Substitutions in a minibinder directed at ribosomal protein bL27

Target, bacterial large ribosomal subunit protein bL27: MGRKKQGNGRDSNSKRLGTKIFDGQFVKPGNIIVRQRGTKILPGRGTKIGKDYTIYSVVEGIVKFTKRNGRSVANVLPLKDDKVRAFNS

Starting binder, 94 residues: SEEEEREERLKKESRKIYKELMEIGDDEKKAEKIFKKAVKKYGKETAEMLKAIIFLRAYERSIEGKISEEVFDRMLRHLEIFKKLIKKMPPDNQ

This is the structural model for those sequences.
Amino acid sequence: MGRKKQGNGRDSNSKRLGTKIFDGQFVKPGNIIVRQRGTKILPGRGTKIGKDYTIYSVVEGIVKFTKRNGRSVANVLPLKDDKVRAFNS
Amino acid sequence: SEEEEREERLKKESRKIYKELMEIGDDEKKAEKIFKKAVKKYGKETAEMLKAIIFLRAYERSIEGKISEEVFDRMLRHLEIFKKLIKKMPPDNQ
Repeated sequence: MGRKKQGNGRDSNSKRLGTKIFDGQFVKPGNIIVRQRGTKILPGRGTKIGKDYTIYSVVEGIVKFTKRNGRSVANVLPLKDDKVRAFNS
Repeated sequence: SEEEEREERLKKESRKIYKELMEIGDDEKKAEKIFKKAVKKYGKETAEMLKAIIFLRAYERSIEGKISEEVFDRMLRHLEIFKKLIKKMPPDNQ
């Protein structure tokens, strides 16, 4: 008798990996910044990480990646005025 | 890795272009020349990344009070030229 299959693995789903949004881009709450398989990139200011390690914005603003102890950190700088929104539209 | 090397080249190029834009003041003809060189050298996606990185530096310096609102507005006017040039570029080859 074979072993019971893992019925709910990531083996059945391919997710795009890597940074989807880059430095200086405008994002809104809920926008995905990074899809990854682990915590290669850490969440920072203005972001949260989900159970699948996806990092998403929780505020409207401008993406900035920084380094913390050699680790990349995804941040969102808060939006200050409408001309910035207009330029990035 | 190749991606890390690309990112480092982009950061270096962005700092060079930012410095050039700060040196030319209001001269939009010179700004256009700078950006035409960039769009000739890079594909559309890379040019968009350069524009965003240059914007981020200007934006950060503005919110930190290191450049005036007038200087920031000038940088935005220059970056609008870059945005228009990028918009005219063909899509990158697949």

In the starting model, binder helices 3 and 4 lay against a target surface comprising loop residues F22, D23 and K80, strand residues G24, I62, K64, L77 and P78, and helical residues K83, V84 and F87. All structures and outcomes were computed rather than measured, with effects obtained by comparing predicted interfaces. Each variant was built on the reference, the best design up to that point, and its substitutions were kept only where stated.

(1) E48->W/L56->N/L79->I. In helix 3, E48 grazed target F22, and L56 lay against target D23, G24 and K64; in helix 4, L79 touched target F87. These substitutions shifted predicted binding very unfavorably. No reliable complex emerged. A polar asparagine may have suited the site of L56 poorly, although its effect was not isolated.

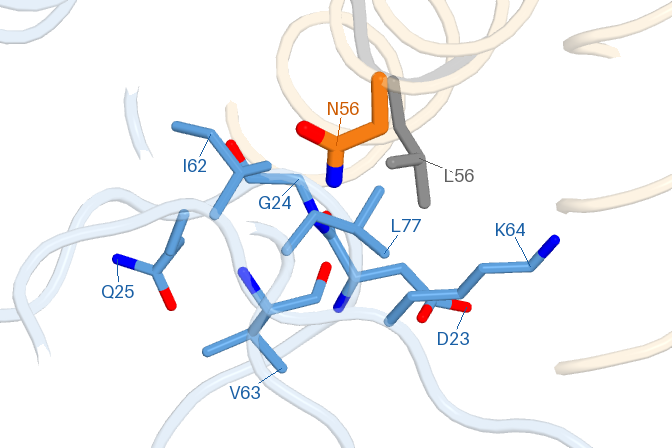
L56->N overlaid on the reference pose near target D23, G24 and K64, with the old side chain gray, the new one orange and target residues blue. These views use one predicted model apiece and draw its polar contacts as dashes; the discussion ignores those that don't recur across predictions.

(2) A52->M/F55->R/E80->K. In helix 3, A52 rested on target F22 and G24, and F55 on target I62, V84 and F87; E80, in helix 4, touched target F87. The combination was predicted to be highly detrimental to binding. The binder could not be placed with confidence. Crowding at position 52 and a charge facing nonpolar residues at 55 were both plausible causes.

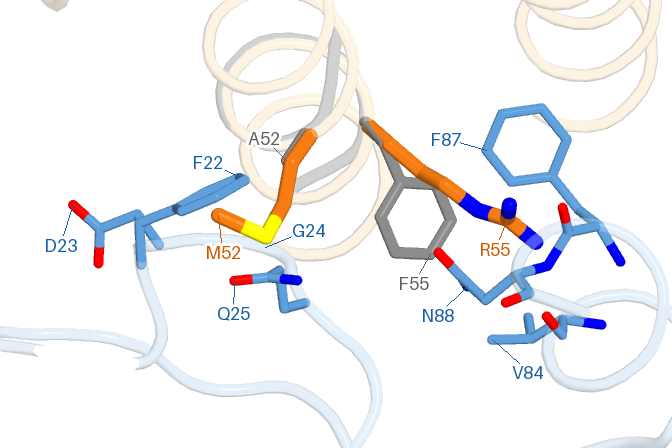
F55->R and A52->M overlaid on the reference pose near target F22, G24, V84 and F87.

(3) E60->D. E60, in helix 3, lay against target K64 and L77 and formed a salt bridge with that lysine. The variant was expected to bind far less avidly than the reference. Aspartate kept the bridge but lost both packing contacts. Binder Y59 gained target D81, but it and binder F55 left target I62, and binder A52 left target F22. Charge alone seemed insufficient: glutamate's extra methylene may have helped seat the helix.

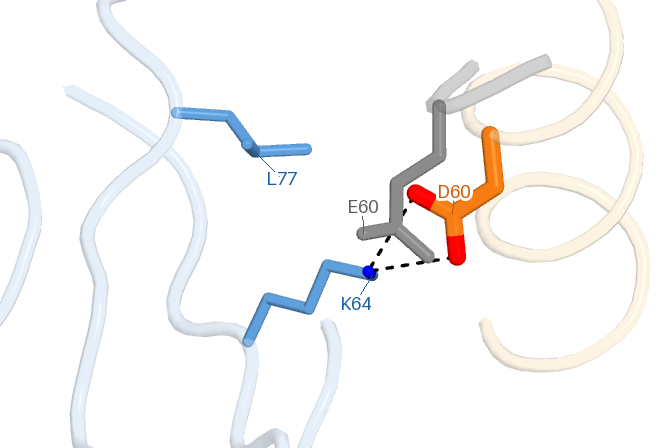
E60->D beside target K64 and L77.

(4) L56->Y. The leucine contacted target D23, G24 and K64. Tyrosine moved predicted binding sharply in the unfavorable direction. No dependable pose was found, possibly because the ring was too large for a position so close to the target backbone.

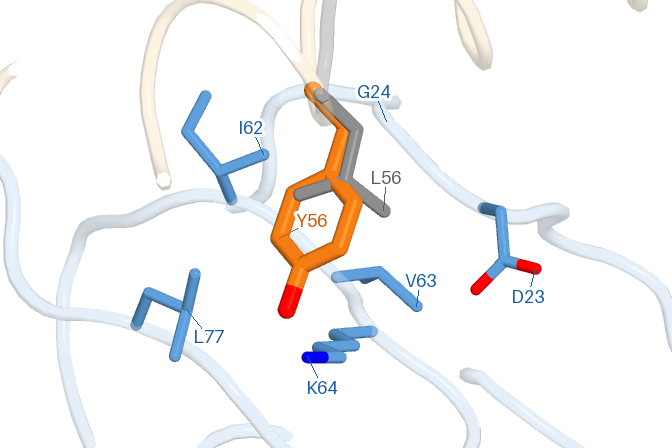
L56->Y overlaid on the reference pose near target D23, G24 and K64.

(5) Y59->W/E69->R/E80->R. Y59, in helix 3, contacted target I62 and V84 and hydrogen-bonded to the backbone of target P78 and K80. E69, in helix 4, paired with target K83 but lay near the like charge of target D81; E80 touched target F87. The set was predicted to harm binding severely. The binding mode was uncertain. Loss of the tyrosine hydroxyl or added positive charge near target lysines could have contributed.

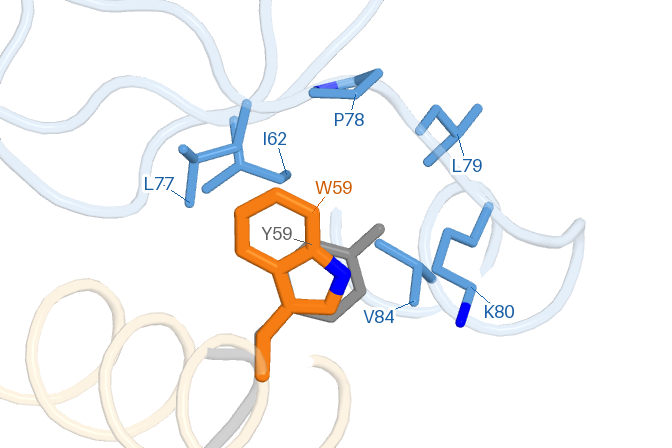
Y59->W overlaid on the reference pose near target I62, P78, K80 and V84.

(6) D73->S. D73, in helix 4, formed a salt bridge with target K83. The serine variant was predicted to bind much less avidly than the reference. It gave no convincing complex. A short, neutral serine cannot form an ion pair, which suggested that this one helped anchor helix 4.

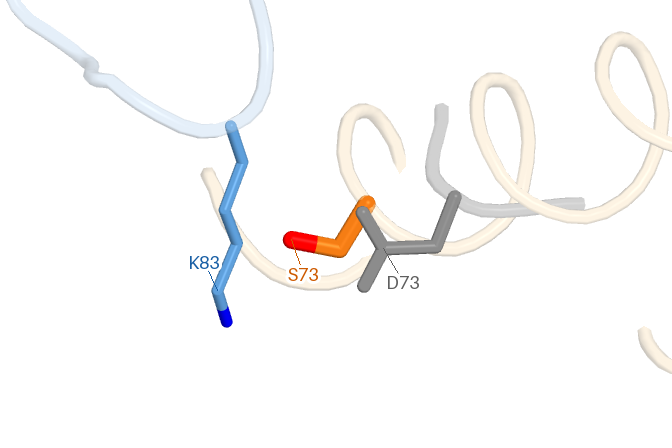
D73->S beside target K83.

(7) E48->L/K51->A/F72->M. E48 only brushed target F22, while K51, in helix 3, met target F87 and F72, in helix 4, met target V84. Together, the substitutions caused a large unfavorable shift in modelled binding. The pose was unresolved. Reduced packing at positions 51 or 72 was a possible, untested explanation.

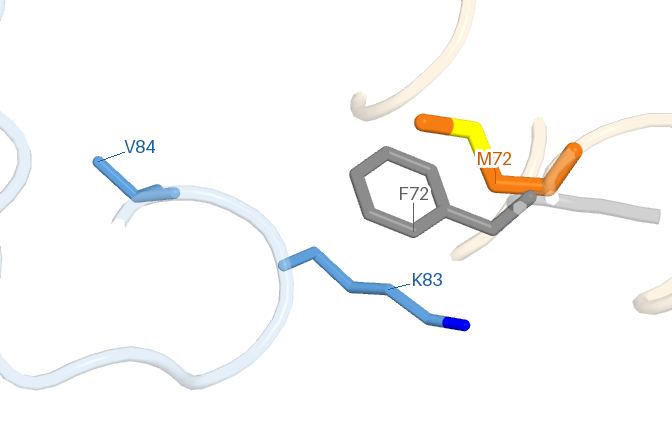
F72->M beside target K83 and V84.

(8) I63->H. I63, in helix 3, rested against target K80. Histidine was predicted to be strongly detrimental to binding. No trustworthy pose resulted. A polar imidazole may have covered the lysine's hydrocarbon stem less well than isoleucine did.

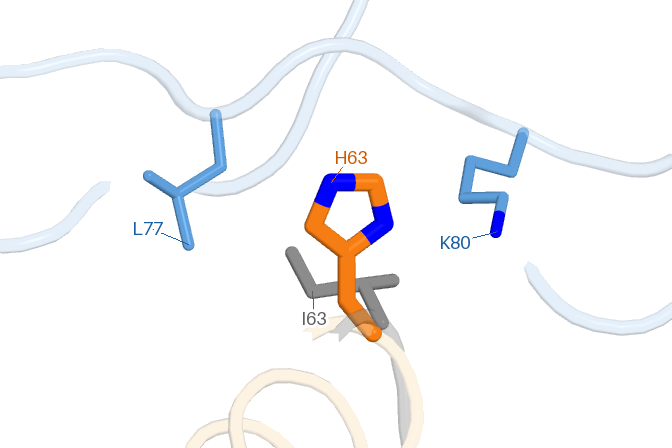
I63->H overlaid on the reference pose near target L77 and K80.

(9) E48->Q/E60->W/E80->K. The three glutamates respectively skimmed target F22, contacted target K64 and L77, and touched target F87. The variant was expected to bind far more weakly than the reference. Its placement was uncertain. It removed the salt bridge to target K64 and made the binder more positive opposite a lysine-rich surface, either of which could have mattered.

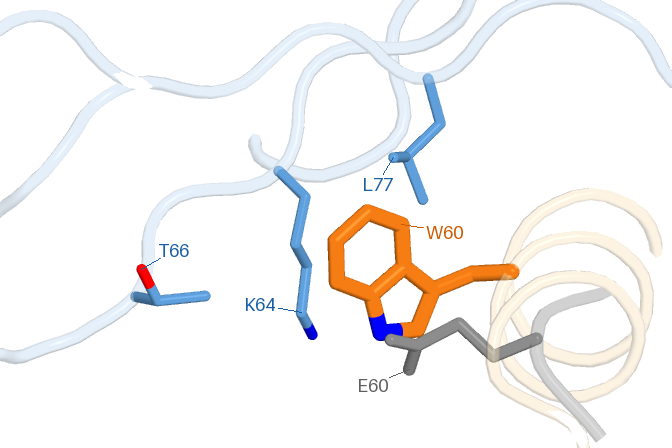
E60->W beside target K64, T66 and L77.

(10) F55->S. The phenylalanine spanned target I62, V84 and F87. Serine shifted computed binding very unfavorably. No reliable complex was obtained, probably because a small polar side chain left this hydrophobic patch uncovered.

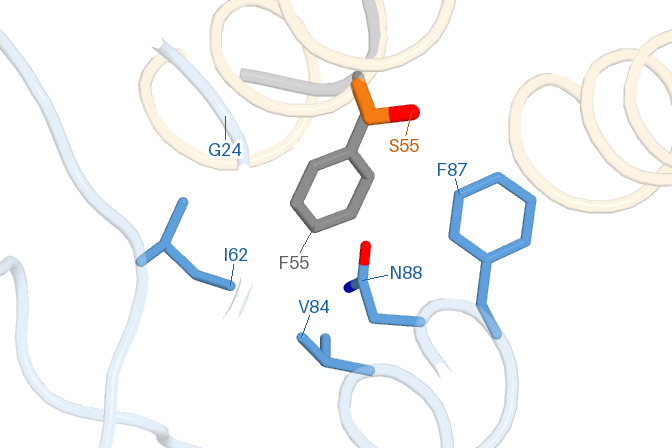
F55->S overlaid on the reference pose near target I62, V84 and F87.

(11) E60->W. The glutamate provided packing on target K64 and L77 and an ion pair with K64. Applied alone, tryptophan was predicted to be very detrimental to binding. It retained both packing contacts but lost the ion pair, the converse of variant 3. The position thus appeared to need both glutamate's reach and its charge.

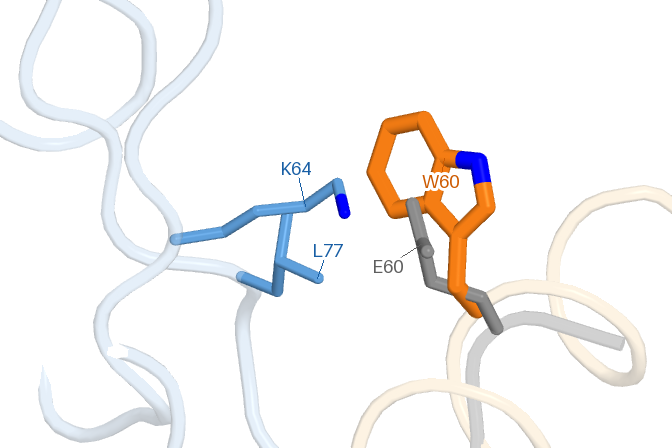
E60->W beside target K64 and L77.

(12) A52->W. The alanine sat against target F22 and G24. The variant was predicted to bind much less tightly than the reference. The model settled on no clear pose. A methyl group facing a glycine allows close approach, which an indole probably obstructed.

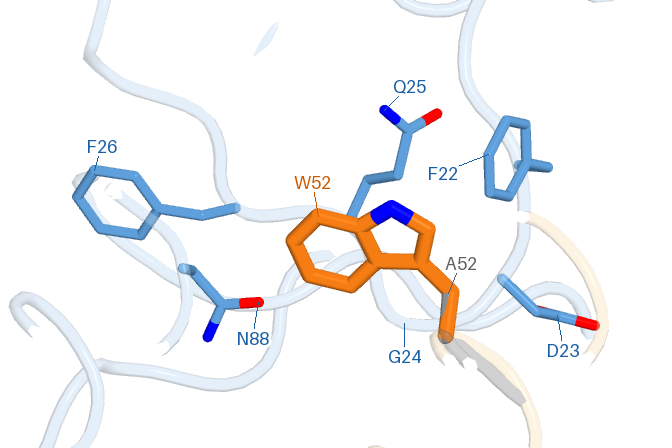
A52->W overlaid on the reference pose near target F22, D23 and G24.

(13) F72->L. The phenylalanine contacted target V84. Leucine produced a large unfavorable shift in predicted binding. The binder was not confidently positioned. As with methionine in variant 7, hydrophobic character may not have made up for the ring's size and shape.

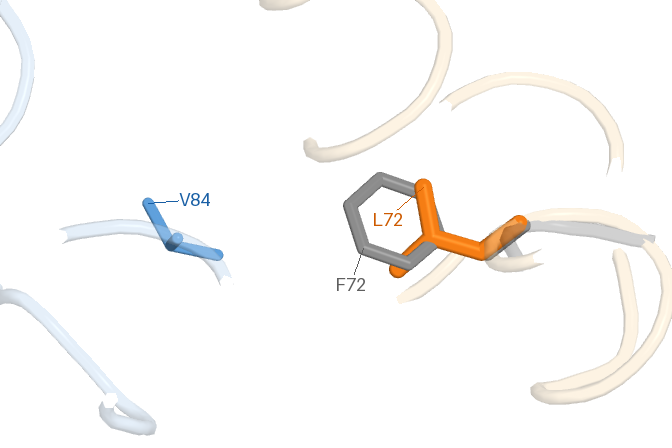
F72->L overlaid on the reference pose near target V84.

(14) I53->K. I53, in helix 3, made only marginal contact with target D23. The substitution was predicted to be beneficial for binding, and the variant became the reference. K53 formed a salt bridge with target D23. Elsewhere, binder E69 gained a bridge to target K80, and binder E7 came near the like charge of target D23. The gain probably came from giving the aspartate a charged partner in place of a nonpolar neighbor.

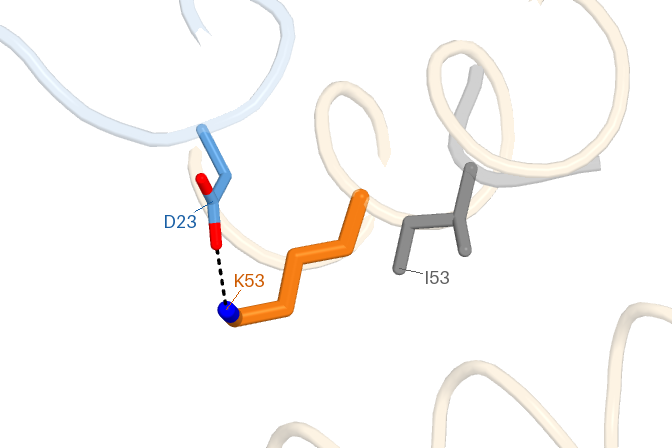
I53->K beside target D23.

(15) A52->L/F55->M/L79->Y. A52 met target F22 and G24, F55 covered target I62, V84 and F87, and L79 touched target F87. The variant was expected to bind far less avidly than the new reference. No dependable pose emerged. Extra bulk at position 52 was a plausible cause, consistent with variants 2 and 12, but the other substitutions could not be excluded.

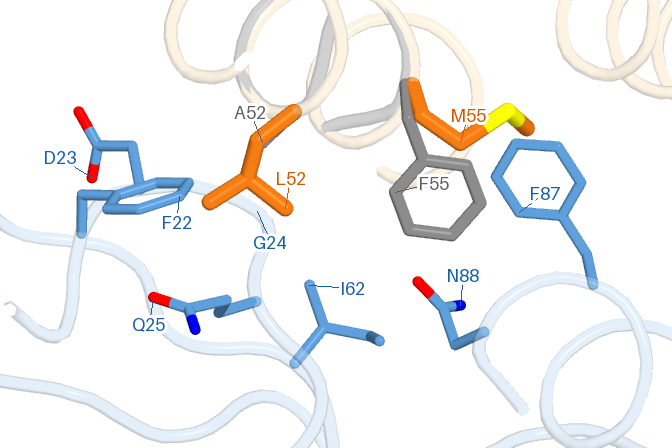
F55->M and A52->L overlaid on the reference pose near target F22, G24, I62 and F87.

(16) F55->L/S62->Y/E69->N. F55 lay on target I62, V84 and F87, and S62, in helix 3, hydrogen-bonded to target K80. E69 bridged to target K80 and K83 while lying near target D81. The set shifted predicted binding favorably, and all three substitutions were carried into the reference. L55 kept target I62 and F87. Y62 packed against target K80, D81 and K83 and hydrogen-bonded to D81. N69 merely grazed target K83, giving up both bridges along with the like-charge pairing. Binder L56 lost target G24, and binder Y59 no longer packed against target K80. The tyrosine's wider coverage and relief of repulsion may have outweighed these losses, but no substitution could be credited individually.

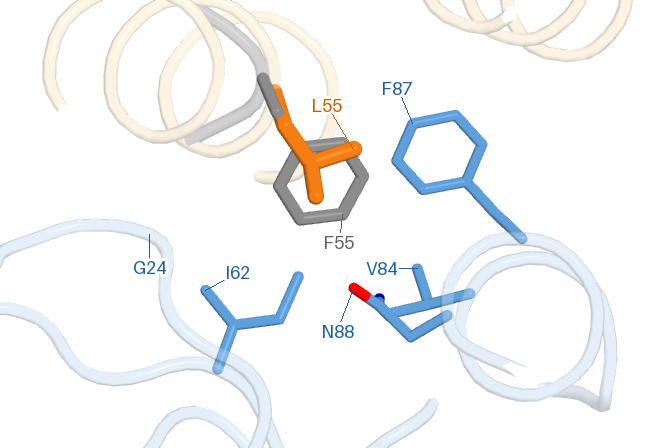
F55->L beside target I62, V84 and F87.

(17) L56->Y. In the updated reference, L56 contacted target D23 and K64. Tyrosine was predicted to be highly detrimental to binding. As in variant 4, no reliable pose was found, suggesting that the intervening changes had not made room for the ring.

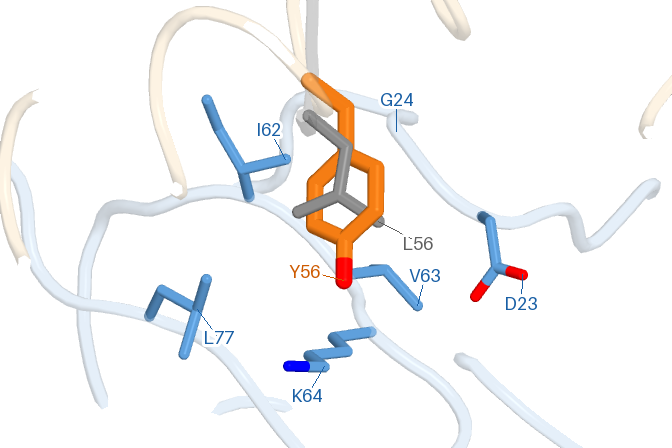
L56->Y beside target D23, G24 and K64.

The best design was variant 16, carrying I53->K/F55->L/S62->Y/E69->N. Its interface was modelled with confidence, and it was predicted to bind far better than the starting design.

Final binder: SEEEEREERLKKESRKIYKELMEIGDDEKKAEKIFKKAVKKYGKETAEMLKAKILLRAYERYIEGKISNEVFDRMLRHLEIFKKLIKKMPPDNQ

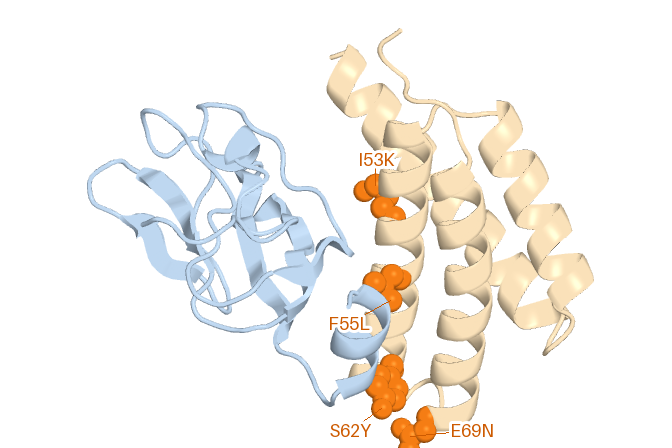
The whole final complex, with the target pale blue, the binder pale orange and side chains differing from the start as orange spheres.

The predictions favored nonpolar coverage of target I62, V84 and F87, supplied by leucine or phenylalanine at binder position 55, F72, L76 and Y59, the last also hydrogen-bonding to the target backbone. They favored a small residue at binder position 52 against target F22 and G24, leucine at 56, and isoleucine at 63 against target K80. Around this core, they favored complementary charges: binder K53 for target D23, binder E60 for target K64, and binder D73 for target K83. Binder Y62 beside target D81 and a neutral residue at 69 were supported only as part of a combination. The predictions disfavored bulky aromatics at binder positions 52 and 56, serine at 55, histidine at 63, leucine at 72, shortening E60, and removing the charge at 60 or 73.